# Antibody substitutions against an AbiEi family antitoxin domain

The antibody Fv studied here covered a largely helical surface, where aromatic and aliphatic side chains lay among charged ones. That surface belonged to a bacterial type IV toxin-antitoxin system AbiEi family antitoxin domain-containing protein.

Target sequence: MNFYGIEEHQIEGVTVRVYCLAKTIADCFKFRNKIGLDVAIEALRDCWREQRCTMDEIWHYAKICRVQNVIRPYLESLE

Starting Fv: VH: EVQLVESGGGLVKPGGSLKLSCAASGFTFSRYAMSWVRQTPEKRLELVAHIEDDGSEKYYPDTVKGRFTISRDNAKNTLYLQMSSLKSEDTAMYYCTRTGLRGRSLAYWGQGTTLTVSS VL: DIVMTQSHKFMSTSVGDRVSITCKASQDIIFYLAWYQQRPGQSPKLLIYSDDERHTGVPDRFTGSGSGTDFTFTISSVQAEDLAVYYCQQSYSLPWTFGGGTKLEIK

Backbone model:
């Protein structure tokens, strides 16, 4: 719903905000030096295999986070 | 290599019907959203139909809604556009396009097939 | 619908010149602007996506710049084969819409 990685859900009249998977994957690449590039790559590959979010959503958040050049070769390898 | 080949264009009278096909090859068809884009004689480009990779969602602009139906057969790597109640303003070159995985860009276009609607 | 406006329908230039084509969106389109080239008798060809990303195989002389609502497509040193119509296009929201095109003529 929200391109900034937050999905809003209504549960019994209370708005609940949930971090979307595409934003999480972009964040993995943003913080790759702390968590490991191999962890970020595996998260991307898992999302692709399971079709849990679109690659365009991941690309969009990567542009926002300024990691588009880091993630690009791995997105291209899936294409 | 990615290839998109349209067919089925022709000359049709107003009120008539025609079905366009687009044969796709060189990529995993079922992983990509697809679109039909037309170019009018005045050279304007217009999206006329969009379909998600699994066929679950379809979009039509108001100018063609109710008259055009986009569909796909992922087993045959083929995209379709069924057109009915055709009007002279539907006269155009019709392109098959593949929606890219980055930026929803239209990176691949077929050569186009011409529809002429004339009395 | 988001309206894409290319204010110049025609532009004339010479080989070796720098030329810029502008495009304005009626609202923010946040990284969803593309530029296409259509040479005479050919299908449109993607040159730039996501505002400023060059598509694979596109020569370095083609660049995109701008953001939000105001976009510029630049050819740094025009070549004879750049005779074409250039279209901007937004893919932020359906229906995706195109600018009216700018025809580049080379003298």
């Amino acid at each position: 719903m929200n391109f900034y990685g937050i999905e809003e859900h209504q549960i019994e009249g209370v708005t609940v905000r949930v971090y979307c998977l595409a934003k999480t994957i972009a964040d993995c690449f943003k913080f790759r030096n702390k968590i490991g590039l191999d962890v970020a790559i595996e998260a991307l590959r898992d999302c692709w295999r399971e079709q849990r979010c679109t690659m365009d959503e991941i690309w969009h958040y990567a542009k926002i986070c300024r990691v588009q050049n880091v993630i690009r070769p791995y997105l291209e390898s899936l294409e | 290599e990615v290839q998109l080949v349209e067919s089925g264009g022709g000359l049709v009278k107003p009120g008539g019907s025609l079905k366009l096909s687009c044969a796709a090859s060189g990529f995993t068809f079922s992983r990509y959203a697809m679109s039909w884009v037309r170019q009018t004689p005045e050279k304007r480009l217009e999206l006329v139909a969009h379909i998600e990779d699994d066929g679950s969602e379809k979009y039509y602009p108001d100018t063609v809604k109710g008259r055009f139906t986009i569909s796909r057969d992922n087993a045959k790597n083929t995209l379709y556009l069924q057109m009915s109640s055709l009007k002279s303003e539907d006269t155009a070159m019709y392109y098959c396009t593949r929606t890219g995985l980055r930026g929803r860009s239209l990176a691949y276009w077929g050569q186009g097939t011409t529809l002429t609607v004339s009395s | 619908d988001i309206v894409m406006t290319q204010s110049h329908k025609f532009m004339s230039t010479s080989v070796g010149d720098r030329v810029s084509i502008t495009c304005k969106a009626s609202q923010d389109i946040i990284f969803y602007l593309a530029w296409y080239q259509q040479r005479p008798g050919q299908s449109p060809k993607l040159l730039i996506y996501s505002d400023d990303e060059r598509h694979t195989g596109v020569p370095d002389r083609f660049t995109g710049s701008g953001s939000g609502t105001d976009f510029t497509f630049t050819i740094s040193s025009v070549q004879a084969e750049d005779l074409a119509v250039y279209y901007c296009q937004q893919s932020y929201s359906l229906p995706w819409t195109f600018g009216g095109g700018t025809k580049l003529e080379i003298k």

All structures and binding outcomes here were computed, and none was measured. Antibody residues carry H: (heavy) or L: (light) and are numbered sequentially along each chain, while target residues have no prefix. Each mutant was built on and compared with the incumbent, the best design up to that point.

1. The first mutant combined H:G103->Y, L:E53->W and L:Y92->N. The glycine backbone had hydrogen-bonded to D56, the glutamate had met W59 and paired with K63 and R72, and the tyrosine had rested on F3. Against the incumbent, this was predicted to be a poorer binder. No reliable pose emerged, so the cause remained unclear.

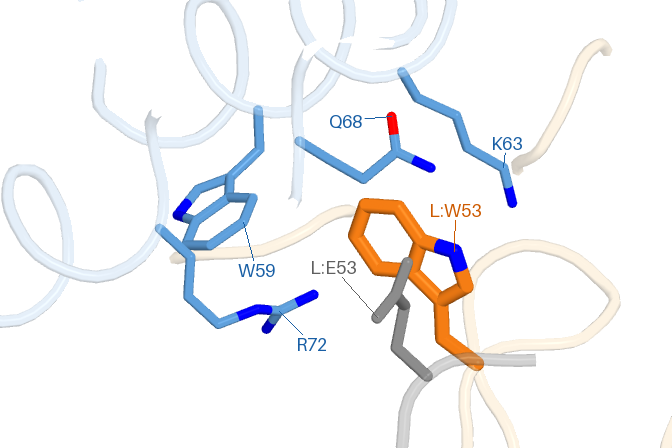
L:E53->W near W59, K63 and R72, with the old side chain gray, the new one orange and target residues blue. Throughout, dashed lines are the polar contacts of just the one model drawn; the discussion ignores those that don't recur across predictions.

2. L:I30->L, L:F31->L and L:S50->G replaced an isoleucine grazing Y4 and H60, a ring against H60, K63 and I64, and a serine hydrogen-bonded to W59 and K63. Once they were introduced, the predicted interaction weakened greatly. The mutant could not be placed with confidence, though losing the ring and hydroxyl plausibly loosened the light chain's hold.

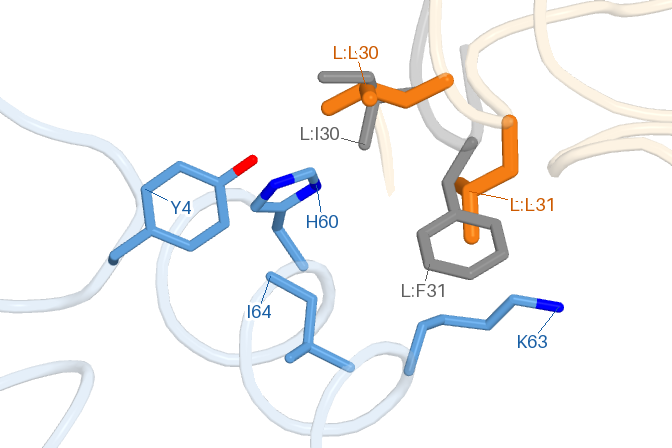
L:F31->L and L:I30->L laid onto the incumbent's pose, near Y4, H60, K63 and I64.

3. Next came H:E52->K, H:D53->H and H:R102->L. Neither acid had a steady partner, while the arginine touched W59 and L75 and formed salt bridges with E76 and E79, close to positively charged R72. This mutant was expected to bind more avidly and became the incumbent. The pose shifted, giving up hydrogen bonds to D56 and gaining others from H:Y32 to E79 and H:H50 to Y4. H:L102 settled against M55, W59 and L75, H:K52 bonded to the F3 backbone, and H:H53 stayed free. Leucine probably suited that hydrophobic patch, although its contribution was not isolated.

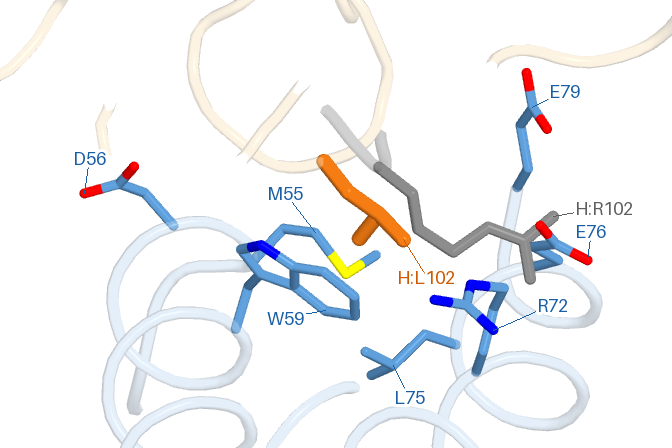
H:R102->L among M55, W59, R72, L75, E76 and E79.

4. H:E57->G, H:G103->N, L:Y49->M and L:L94->F altered residues lying against F3 (H:E57, L:L94) or W59 (L:Y49 and, faintly, H:G103). The result was a steep decline in predicted binding. Without a dependable pose, no single substitution could be blamed.

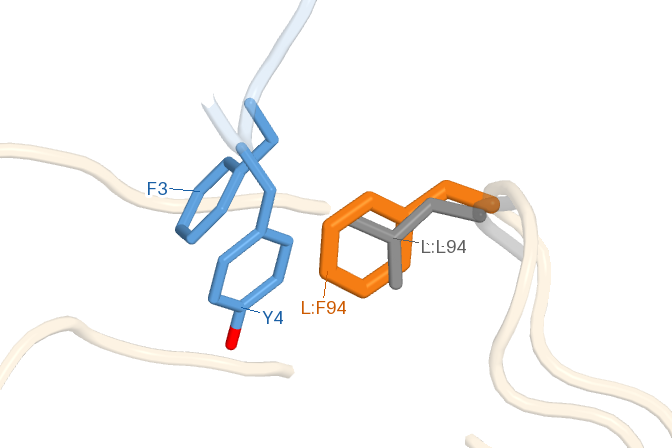
L:L94->F laid onto the incumbent's pose, beside F3 and Y4.

5. H:E57->N, H:L102->R and L:W96->Y changed residues touching, respectively, F3, the M55/W59/L75 patch and Y4. They were predicted to leave a poorer binder. Arginine recovered its salt bridges but again sat near R72, and the pose shifted, breaking the hydrogen bonds to E79 from H:Y32 and to Y4 from H:H50. Neither H:N57 nor L:Y96 found a steady partner. The salt bridges apparently could not repay these losses.

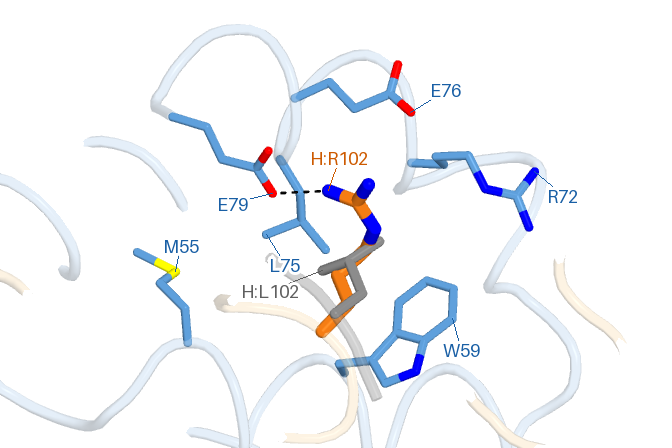
H:L102->R near M55, W59, R72, E76 and E79.

6. H:Y32->P, H:L101->P and L:S50->T replaced the tyrosine bonded to E79, a leucine against E76 and E79, and the serine bonded to W59 and K63. The modelled interaction weakened. Threonine preserved the serine's bonds, but H:P32 only brushed E79 and H:P101 no longer reached E76, making the prolines the likelier cause.

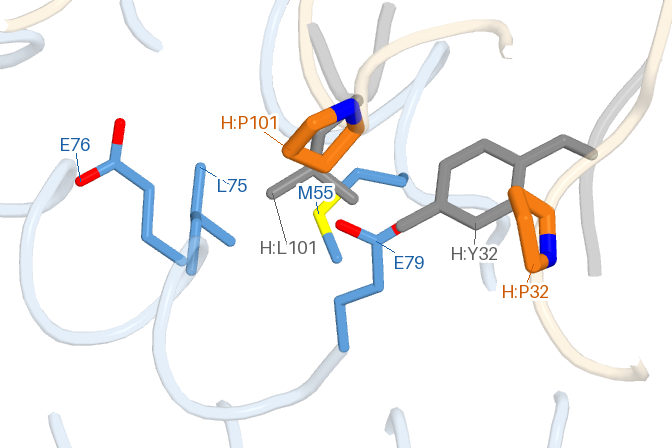
H:L101->P and H:Y32->P near E76 and E79.

7. H:E57->N and H:L102->R, at the F3 contact and the hydrophobic patch, were now joined by L:W96->F at the Y4 contact. This mutant was expected to bind less avidly. L:F96 touched F3 instead, while H:R102 again neighboured R72 in a shifted pose. The resemblance to mutant 5 suggested that the shared substitutions were costly, though both mutants also lacked the tryptophan.

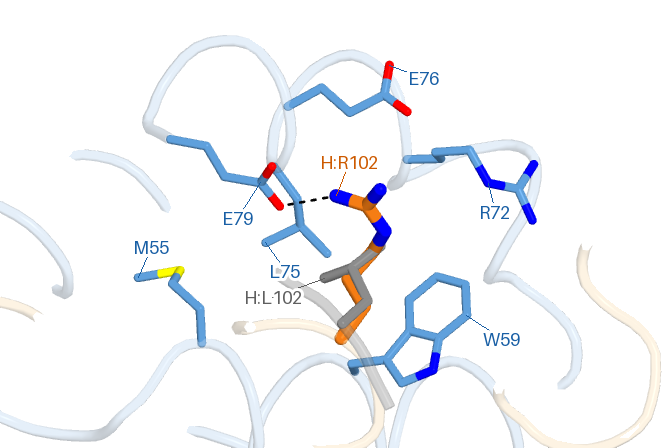
H:L102->R beside W59, R72, L75, E76 and E79.

8. Among H:T99->I, H:L101->F and L:S91->N, only the leucine had steady contacts, with E76 and E79. Introducing them brought a predicted improvement, and all were carried forward. H:F101 additionally reached M55, L75 and L78, H:I99 skimmed Y4, and L:N91 stayed off the target. Broader hydrophobic coverage may have helped, but the credit could not be divided.

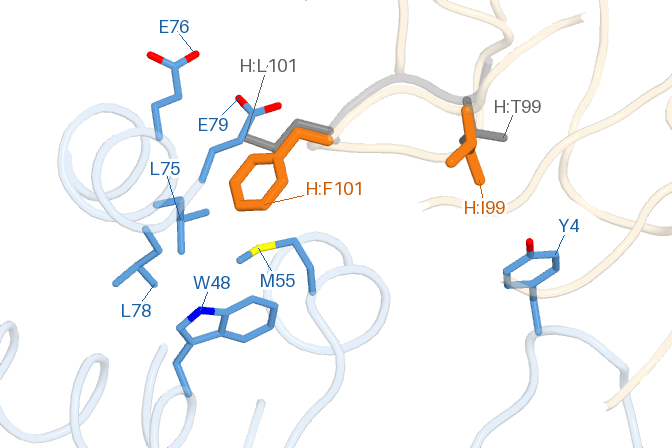
H:L101->F and H:T99->I with Y4, M55, L75, L78 and E79.

9. H:F101->L, L:I30->Q and L:Y49->F changed that new ring, an isoleucine grazing I64, and a tyrosine touching W59 and hydrogen-bonded to R72. Predicted binding was essentially unchanged, so the incumbent stayed. Leucine lost L75 and L78, and L:Q30 brushed H60. L:F49 and H:L102 now leaned on R72, which also bonded to the L:R54 backbone, perhaps compensating.

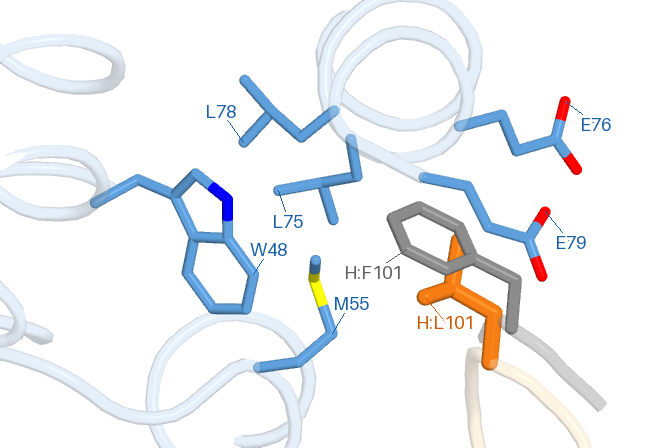
H:F101->L near M55, L75, E76, L78 and E79.

10. H:F101->Y, L:F31->M and L:Y49->W exchanged the rings facing M55 and L78, H60 and I64, and W59 and R72, respectively. The computed interaction weakened. H:Y101 hydrogen-bonded to the L75 and E79 backbones but left L78, L:M31 kept only K63, and L:W49 kept only W59. The new polar bonds seemingly did not offset the lost packing.

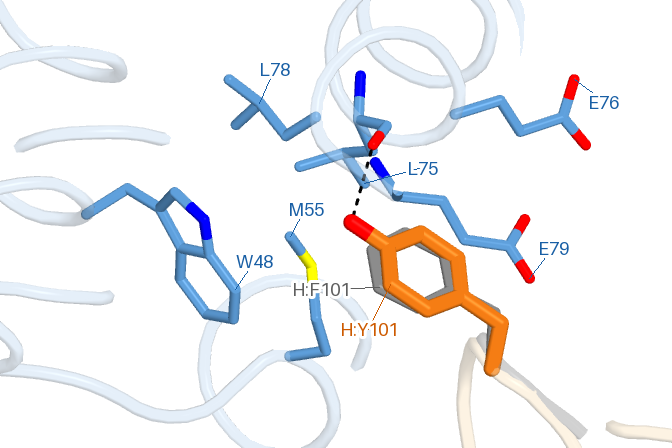
H:F101->Y near M55, L75, L78 and E79.

11. This mutant carried H:S56->N, H:E57->L, L:E53->V and L:N91->D. H:E57 had touched F3, and L:E53 had met W59 and formed salt bridges with K63 and R72; the others had no steady contacts. It was expected to bind more avidly and became the incumbent. H:L57 covered M1 and F3, L:V53 retained W59, and H:L102 gained R72 and E76, while H:N56 and L:D91 remained unengaged. Nonpolar packing appeared to outweigh the surrendered salt bridges.

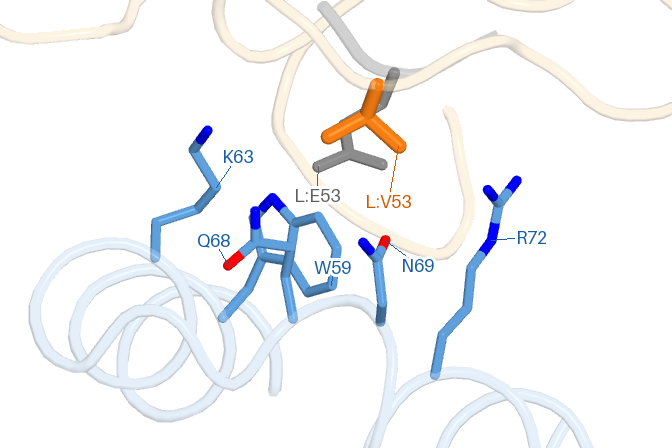
L:E53->V beside W59, K63 and R72.

12. H:R31->V, H:F101->L, L:I30->L and L:Y49->W replaced an unengaged arginine, the ring against M55 and L78, an isoleucine skimming H60 and I64, and the tyrosine bonded to R72. Predicted binding declined sharply. H:L101 retained only E76 and E79, L:W49 missed R72, and H:Y32 lost E79. Since mutant 9 had tolerated H:L101, the accompanying changes or the newer background probably mattered.

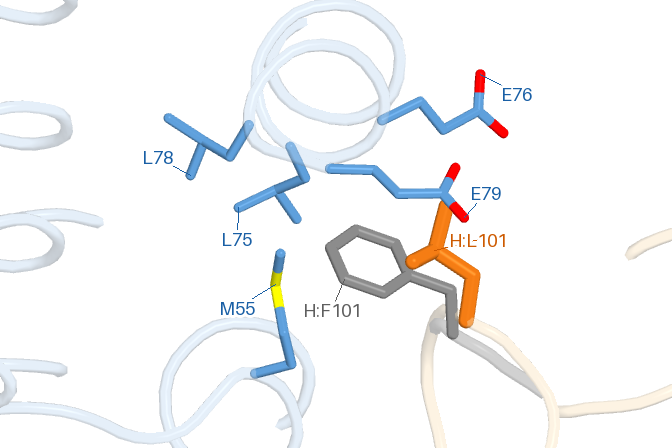
H:F101->L with M55, E76, L78 and E79.

13. H:L102->F, L:V53->L and L:L94->F enlarged residues on the hydrophobic patch, W59 and F3, respectively. They were predicted to leave a much poorer binder. Each kept its partners, with L:L53 adding K63 and Q68 and L:F94 adding Y4, but H:F101 lost L78 and L:R54 lost R72. Crowding was possible, though the contacts did not explain so large a drop.

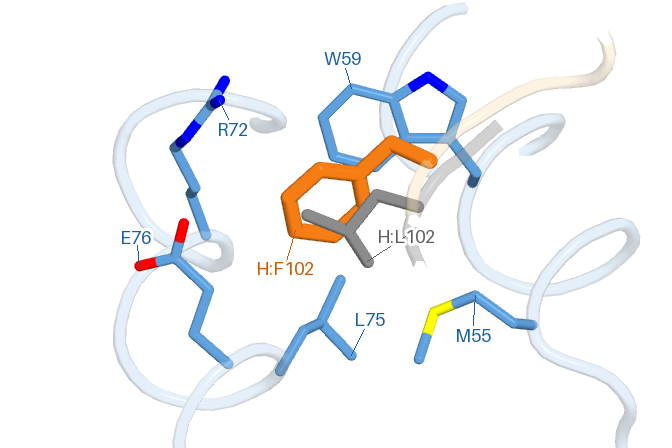
H:L102->F among M55, W59, R72, L75 and E76.

14. H:F101->K, L:I30->Q and L:Y32->L replaced the ring against M55 and L78, the isoleucine near I64, and a tyrosine hydrogen-bonded to H60. The modelled interaction weakened greatly. Lysine bonded to the E76 and L78 backbones, but L:Q30 and L:L32 merely grazed H60, and H:Y32 lost E79. Removing both rings probably cost more than lysine supplied.

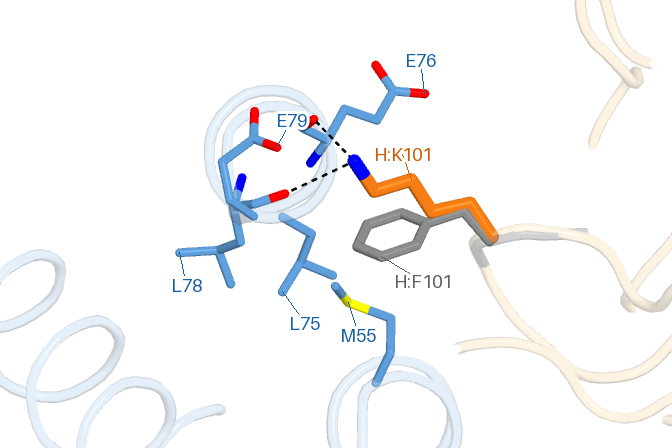
H:F101->K near M55, E76, L78 and E79.

15. H:H50->R, H:R104->M and L:L94->R changed a histidine contacting F3 and Y4, an arginine touching Y4 and paired with D56, and a leucine on F3. This mutant was expected to bind far less avidly. Neither new arginine engaged the target, methionine only brushed D56, and H:K52 lost its F3 hydrogen bond. Both the salt bridge and the aromatic contacts may have mattered.

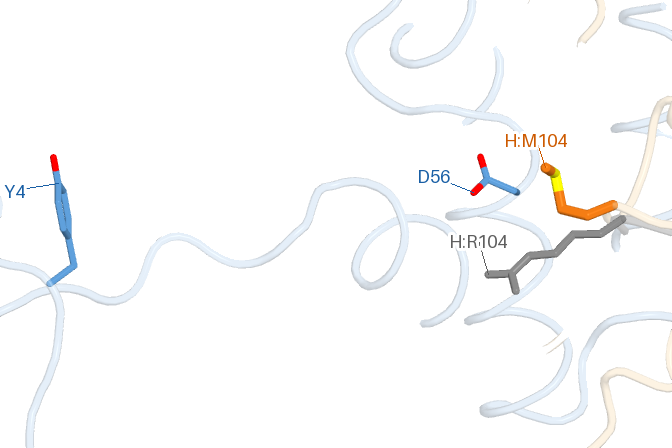
H:R104->M beside Y4 and D56.

16. H:I99->D, H:F101->I and L:L94->I altered a light touch on Y4, the ring against M55 and L78, and the leucine on F3. A large predicted decline followed. L:I94 kept F3, but H:D99 found no partner, H:I101 lost M55 and L78, and H:H50 lost its bond to Y4. An unpaired charge near Y4 may have compounded the thinner packing.

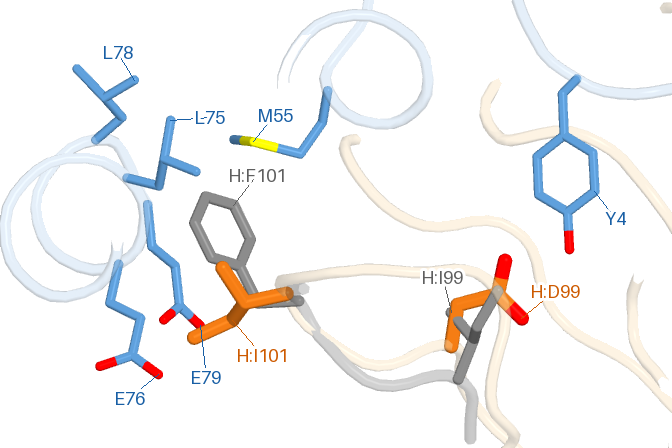
H:F101->I and H:I99->D near Y4, M55, E76, L78 and E79.

17. H:L57->E, H:I99->N, H:L102->I and L:Y32->E replaced residues touching, in order, M1 and F3, Y4, the hydrophobic patch, and H60. They were predicted to leave a far poorer binder. None of the new polar side chains held a steady contact, and H:I102 lost R72 and E76. Stripping nonpolar surface from several sites was the likely cause.

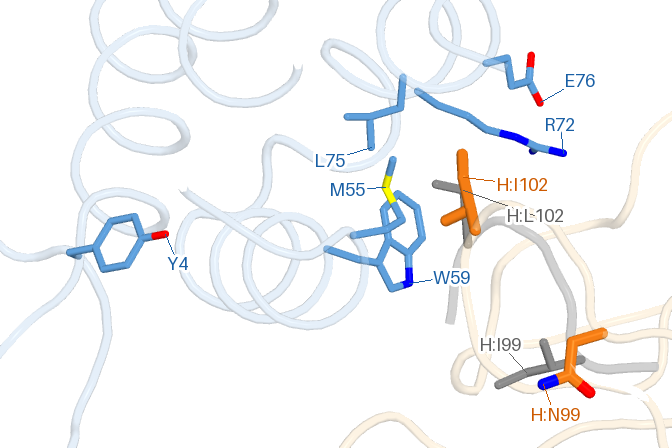
H:L102->I and H:I99->N with Y4, M55, W59, R72 and L75.

18. H:F101->W, H:L102->Y, L:S50->T and L:H55->I changed the neighbouring residues on M55, the serine bonded to W59 and K63, and a histidine skimming R72. The computed interaction weakened greatly. H:W101 gained W59 and L75 but lost L78, while H:Y102 kept only W59 and added a backbone bond to D56. The light-chain contacts at the substituted positions changed little, suggesting that the adjacent large rings fitted poorly.

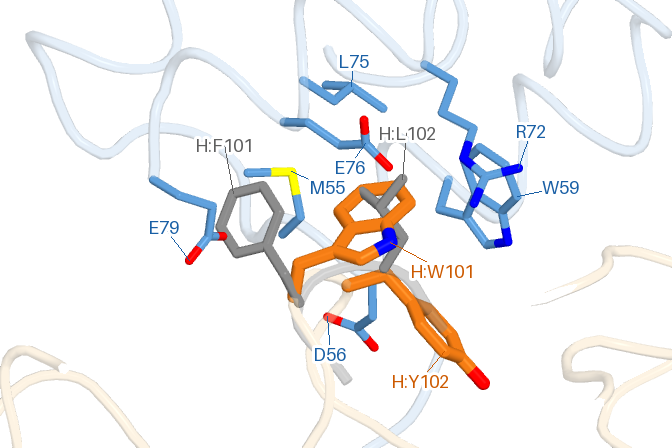
H:F101->W and H:L102->Y near M55, D56, W59, L75 and E79.

The best design was mutant 11, which also carried the substitutions of mutants 3 and 8. It had a confidently modelled interface and was predicted to bind far better than the starting Fv.

Final Fv: VH: EVQLVESGGGLVKPGGSLKLSCAASGFTFSRYAMSWVRQTPEKRLELVAHIKHDGNLKYYPDTVKGRFTISRDNAKNTLYLQMSSLKSEDTAMYYCTRIGFLGRSLAYWGQGTTLTVSS VL: DIVMTQSHKFMSTSVGDRVSITCKASQDIIFYLAWYQQRPGQSPKLLIYSDDVRHTGVPDRFTGSGSGTDFTFTISSVQAEDLAVYYCQQDYSLPWTFGGGTKLEIK

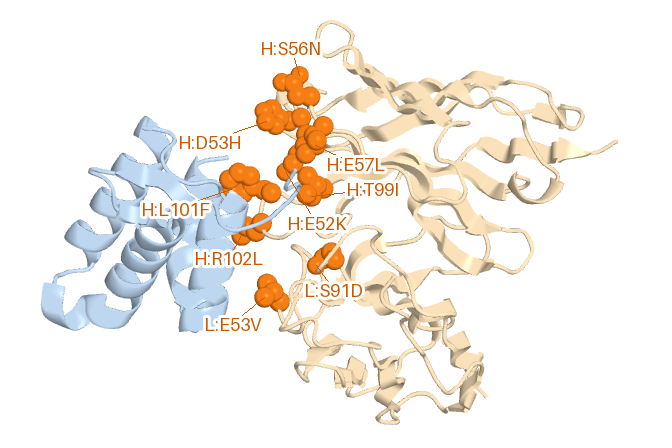
The final complex, with the target pale blue, the binder pale orange and side chains that differ from the start as orange spheres.

For this target, the predictions favored hydrophobic coverage of M55, W59, L75 and L78, using leucine at H:102 and phenylalanine at H:101, although leucine at H:101 was tolerated once. Around M1, F3 and Y4, they favored nonpolar H:L57, L:L94 and L:W96 alongside hydrogen-bonding H:H50 and H:K52. Along W59, H60, K63 and I64, the preferred designs kept rings at L:31, L:32 and L:49, a small hydroxyl at L:50 and a compact valine at L:53. They also retained polar anchors from H:Y32 to E79, H:R104 to D56 and L:D52 to K63.

The predictions disfavored mutants with arginine or an aromatic ring at H:102, tryptophan at L:49, polar replacements for H:I99, or arginines crowding F3. Because substitutions always came in groups, these preferences remained inferences, but added salt bridges or hydrogen bonds generally did not make up for lost packing.